How does a small protein grip a surface where acidic and basic side chains lie among nonpolar and aromatic ones? Charges can pair, but burying them costs their contact with water, and nonpolar groups must fit closely to be useful. That is the problem posed by this site on RimI, the ribosomal protein S18 acetylase from Pseudomonadota, here faced by a 79-residue minibinder.

Target sequence: MESGSDHSQTPMSQVAIQAAKPSQFELLARMNKELIEDEGHRNPMNVEELCQRFERFVSTEGYSLDVILWCNEVIGFATYRQEPDSAEACGYHIHLRQFYISRDVRGRGLGSLAFESLTRARFKRGERLFLNVLETNPRGKEFWKKTGFKPYDTTMEQVVQG

Starting binder: DDFDFLFRYDDSFDSPFDWFESRLDQLLQLVWSGQIRSAAQLRDLRDRLERAYAEQSGRPYPYDDYDYHQINREIRRLE

All structures and outcomes here are computed, with each predicted complex judged at its interface, and none is measured. Mutations are always in the binder, and each candidate is built on the running best and compared with it.

## Candidate 1

What do D64L, Y66A and R76L do to the starting design?

Prediction: They are expected to impair binding severely, and no reliable complex emerges. Binder D64, in the loop before helix 3, had paired with target R42, while binder Y66 had hydrogen-bonded to target E83 and H93. Leucine and alanine cannot make those side-chain bonds, though the blame cannot be divided. Binder R76 had only grazed target D153.

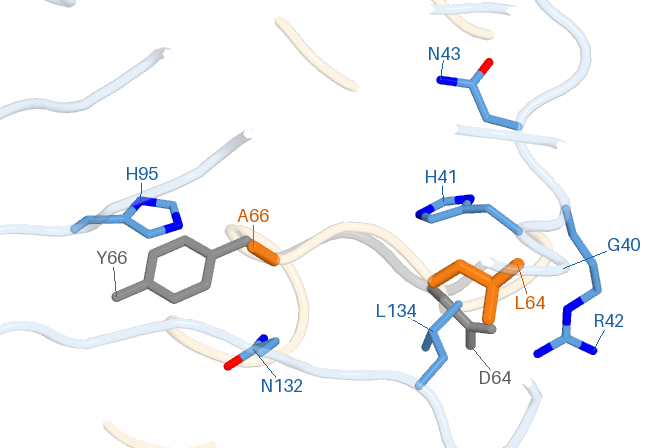
D64L and Y66A on the earlier pose near target H41, R42 and H95, with old side chains gray, new ones orange and target residues blue. Here and below, any dashes link polar atoms that lie close in one sampled model; the text follows the consensus of the predictions, so the two can differ.

## Candidate 2

How does the binder fare with E21D, S22L and Y66R?

Prediction: It scores far below the start, without a trustworthy pose. In helix 1, binder E21 had formed salt bridges with target R53, R56 and R97, and the shorter aspartate may not reach them. The larger residue at 22 could also crowd target R56, and arginine at 66 brings positive charge near target R97.

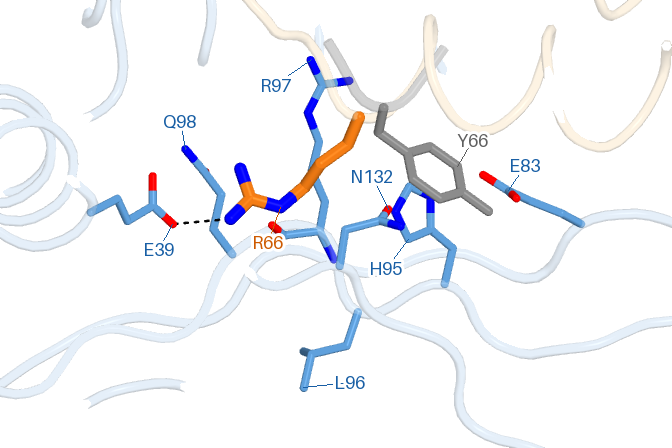
Y66R near target E83, H95 and R97.

## Candidate 3

What follows from F17K, Y66W and H69N?

Prediction: Binding is much less likely, by the model, which cannot place the binder with confidence. Binder F17 had rested on target N43, P44 and M45, a largely nonpolar patch that probably suits lysine poorly. The other mutations alter the binder's hydrogen-bonding groups facing target E83, H93 and T155, so the cause remains open.

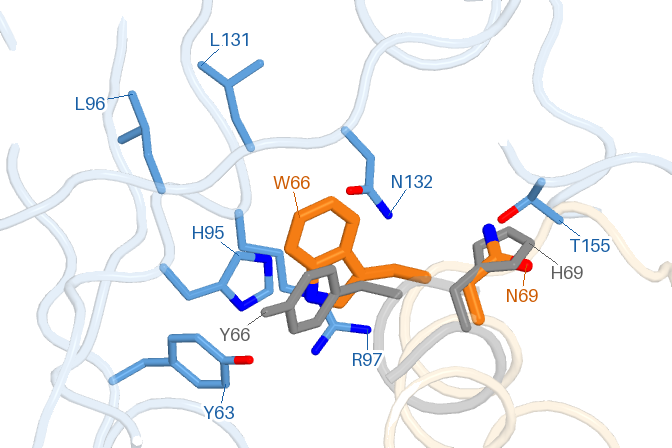
Y66W and H69N on the earlier pose, near target H95, N132 and T155.

## Candidate 4

Do D14R, D25N, W32R and P62D help or hurt?

Prediction: Affinity is computed to be lower. Binder R14 turns a repulsion with target E48 into a salt bridge, and binder R32 pairs with target E83. However, R32 gives up tryptophan's packing on target P84 and sits near the positive target R81, to which binder N25 offers only a hydrogen bond. Binder D62 gains a backbone bond to target R42 as binder D64 loses its salt bridge there. The new pairs apparently do not repay the losses.

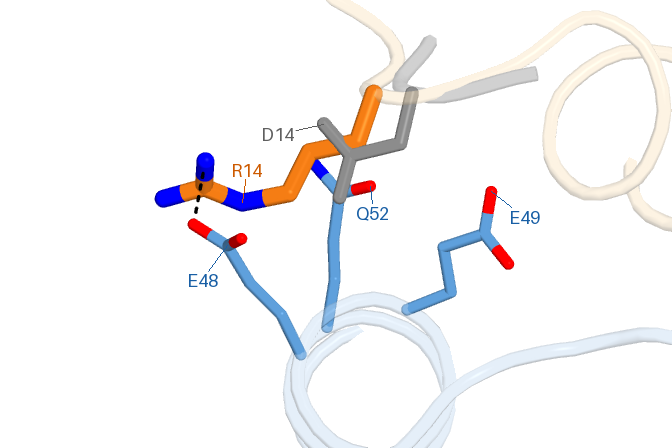
D14R beside target E48, E49 and Q52.

## Candidate 5

Where do E21N, Y61Q and H69Y leave the design?

Prediction: It scores far below the start, and its pose is uncertain. Neutral asparagine cannot replace binder E21's salt bridges to the target arginines, a plausible cause. Binder Y61 had no lasting target contact, but enlarging binder H69 beside target T155 may contribute.

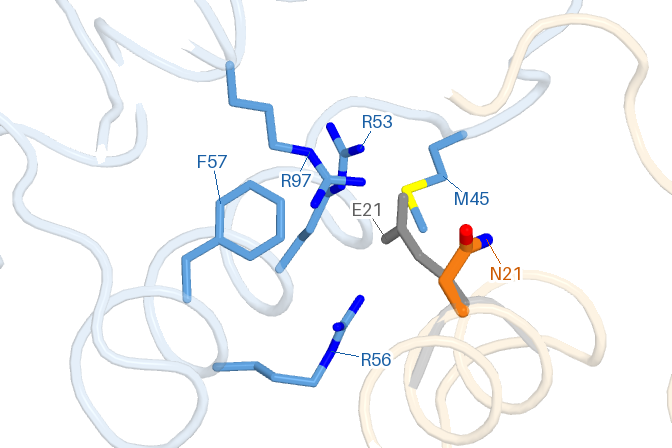
E21N on the earlier pose, near target R53, R56 and R97.

## Candidate 6

What is the effect of F17Y, P62Y and D65P?

Prediction: Together they are expected to improve binding, and this becomes the running best. Binder Y17 keeps the aromatic contact with target N43, P44 and M45, while binder Y62 makes no consistent contact. At the start of helix 3, a place that often suits proline, binder P65 exchanges a salt bridge with target R97 for packing on target L134 and T155. That packing may outweigh binder D64's lost bonds to target H41 and R42.

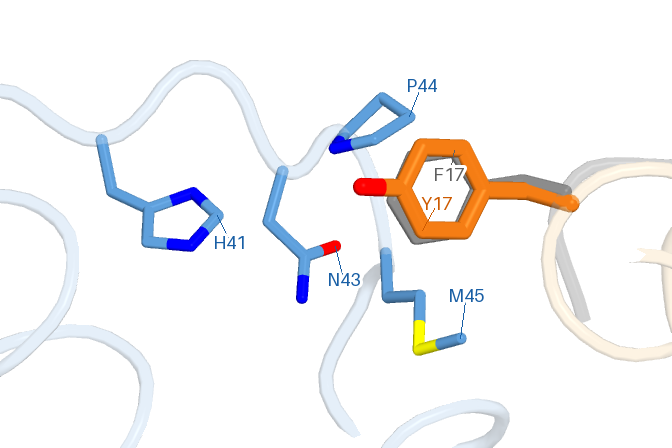
F17Y beside target N43, P44 and M45.

## Candidate 7

How do Y17W, S22N, Q29H and D67P compare?

Prediction: Modelled affinity is far lower, with no dependable complex. Binder Q29 and D67 had only brushed the target, but proline at 67 could disturb the first turn of helix 3. Larger side chains at 17 and 22 may also fit badly against target M45 and R56.

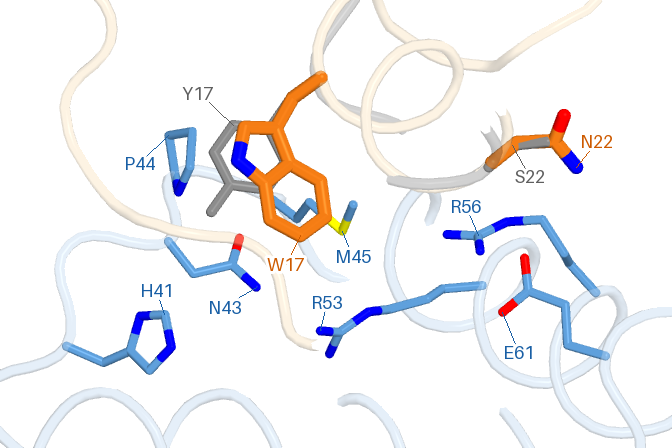
Y17W and S22N on the earlier pose, near target P44, M45 and R56.

## Candidate 8

What happens with D18H, E21Q, Q70I and R73Q?

Prediction: They are expected to impair binding greatly, and the model settles on no convincing pose. Binder D18 and E21 lose the negative charges that met the target arginines. In helix 3, isoleucine cannot copy binder Q70's hydrogen bond to target E83, nor glutamine binder R73's salt bridge with target D85. Any of these losses could matter.

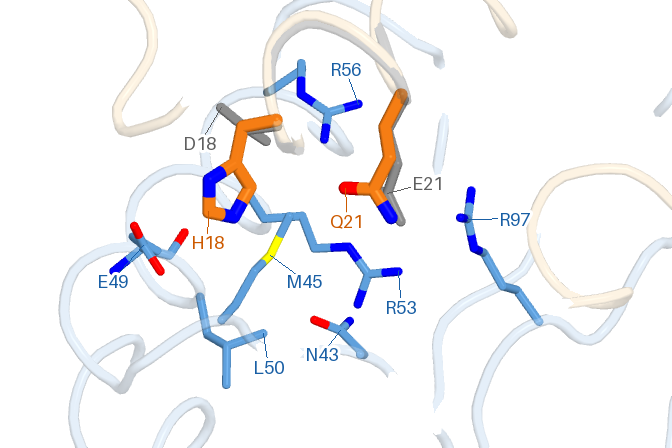
E21Q and D18H on the earlier pose, near target R53, R56 and R97.

## Candidate 9

What comes of D1M, D14L and D18L?

Prediction: This candidate is more likely to bind, by the model, and becomes the running best. Binder L14 removes a negative charge beside target E48 and lies against target E48, E49 and Q52. Binder L18 gives up a salt bridge with target R56 but bonds to it through the backbone, and nestles among target M45, E49, Q52 and R53. Binder M1 makes no lasting contact. The leucines probably benefit from the carbon-rich stems of these polar side chains.

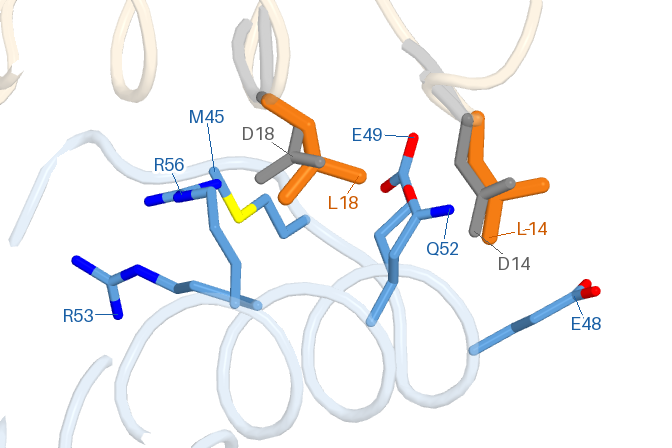
D18L and D14L among target M45, E48, E49, Q52 and R53.

## Candidate 10

What do L14P, L30A, D67E and Q70A bring?

Prediction: Computed affinity is lower. Binder P14 touches only target Q52, losing leucine's packing on target E48 and E49 and its backbone bond to Q52. Neighbouring binder contacts disappear too, suggesting that the loop sits less snugly. Binder E67 keeps a salt bridge with target R97 but lies near the like-charged target E61. Neither alanine holds a target contact.

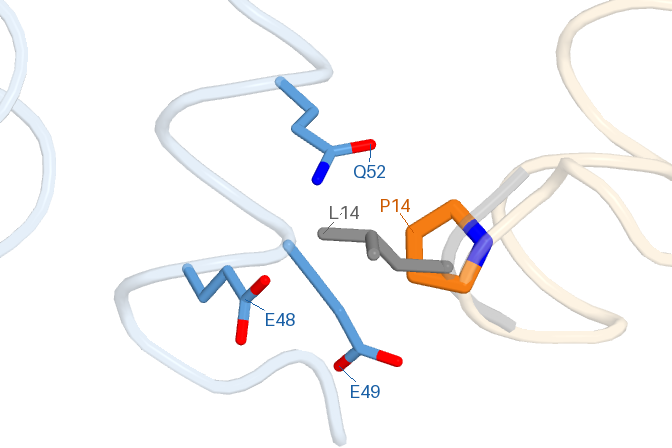
L14P beside target E48, E49 and Q52.

## Candidate 11

How does the interface respond to L14Y, L18F and Y66W?

Prediction: The design scores about level with the running best, which stays in place. Binder Y14 hydrogen-bonds to target Q52 but leaves target E48 and E49, while binder F18 covers much the same patch as leucine. Binder W66 trades hydrogen bonds to target E83 and H95 for packing on target H41, N132 and L134. Gains and losses may cancel, and tryptophan at 66, also present in candidate 3, is evidently tolerated in this setting.

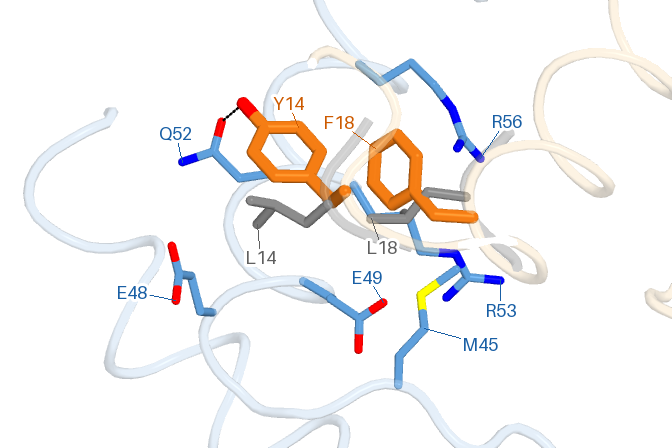
L18F and L14Y near target M45, Q52, R53 and R56.

## Candidate 12

What results from D25S, Y66Q and R73E?

Prediction: The binder is far less likely to bind, by the model, and has no credible placement. Serine forfeits binder D25's salt bridge with target R81, and glutamine offers less nonpolar surface than binder Y66 laid on target H95. The charge also reverses at binder 73, which had leaned on target F130. Their separate effects are unknown.

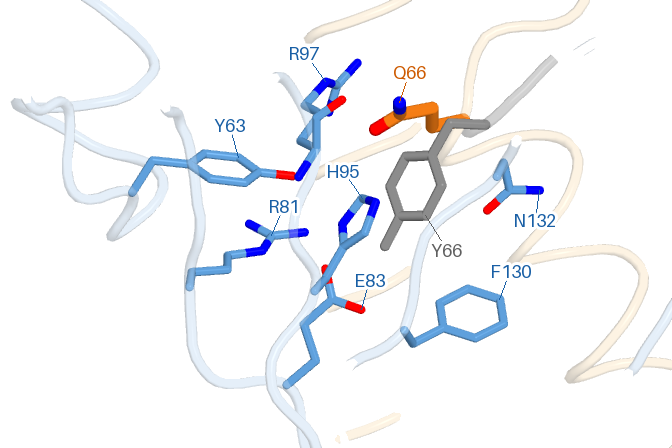
Y66Q on the earlier pose, near target E83, H95 and N132.

## Candidate 13

Where do S12R, Q35E, S57A and Y66L rank?

Prediction: The candidate scores above the running best and replaces it. Binder L66 drops tyrosine's hydrogen bonds and packs on target H41, N132 and L134. Nearby, binder Y63, D64 and H69 gain hydrogen bonds to target R42, H41 and N132 respectively, although binder D67 loses its salt bridge with target R97. Binder R12 keeps serine's backbone bond to target Q52, and positions 35 and 57 have no stable target contact. Leucine may let this region seat better, but it is not tested alone.

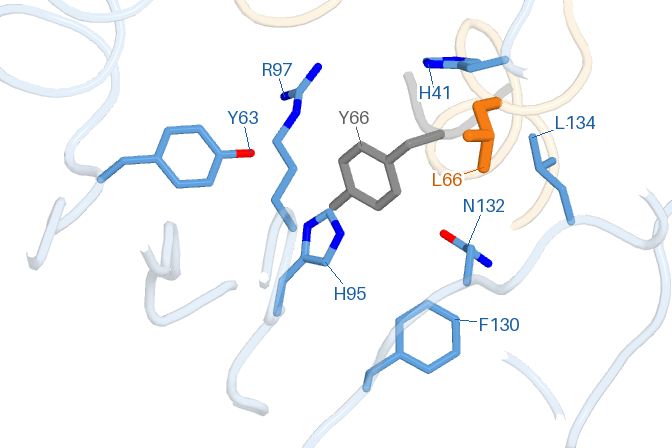
Y66L beside target H41, N132 and L134.

## Candidate 14

What difference do D64M, P65F and R73H make?

Prediction: Expected affinity is far lower, and the pose becomes unreliable. Methionine is a poor substitute for binder D64's hydrogen bond to target H41. Phenylalanine may be too bulky where binder P65 met target T155, and histidine may fall short of target F130.

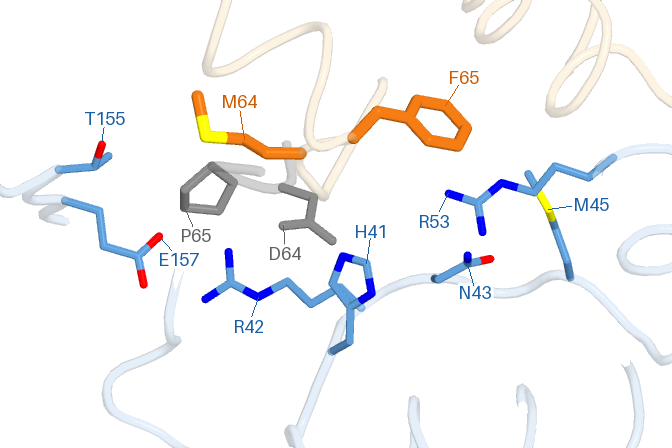
D64M and P65F on the earlier pose, near target H41, R42 and T155.

## Candidate 15

How do L18E, S22N, P65K and R73M turn out?

Prediction: They are expected to impair binding sharply, leaving no well-defined complex. Glutamate puts a charge into the patch that binder L18 filled, close to target E49. Lysine replaces the compact binder P65 against target T155, and the binder's contacts with target R56 and F130 may suffer as well.

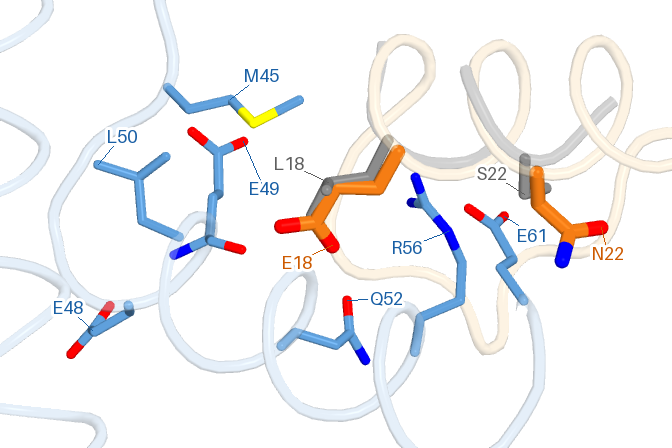
L18E and S22N on the earlier pose, near target M45, E49 and R56.

## What this target wants

The overall best is candidate 13, which scores far above the start and has a confidently predicted interface. It carries F17Y, P62Y and D65P, then D1M, D14L and D18L, then S12R, Q35E, S57A and Y66L.

Final binder: MDFDFLFRYDDRFLSPYLWFESRLDQLLQLVWSGEIRSAAQLRDLRDRLERAYAEQAGRPYYYDPLDYHQINREIRRLE

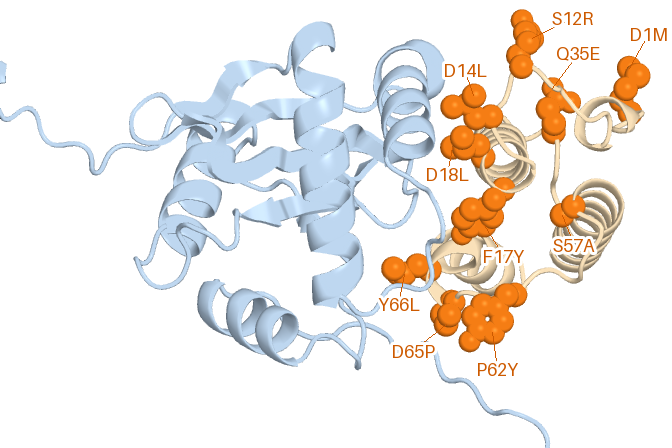
The final complex, with the target pale blue, the binder pale orange and side chains that differ from the start as orange spheres.

Because mutations come in groups, each single preference is an inference. The predictions favor nonpolar packing at binder 14 and 18, against target M45 and the stems of E48, E49, Q52 and R53, along with phenylalanine or tyrosine at 17 over target P44 and M45. They also favor proline at 65 against target T155 and leucine at 66 against target H41, N132 and L134. Larger rings at 14, 18 and 66 together bring no predicted gain.

Among the binder's other contacts, the predictions favor keeping E21 for target R53, R56 and R97, D25 for target R81, and a small residue at 22 beside target R56. They likewise favor retaining binder W32 on target P84, D64 at target H41, H69 at target N132 and R73 on target F130. Every candidate that changes binder 21, 22, 64, 69 or 73 loses a reliable pose, though always alongside other mutations. The model's results also argue against proline at 14 or 67, lysine at 17, a charge at 18, and adding salt bridges at the expense of close packing.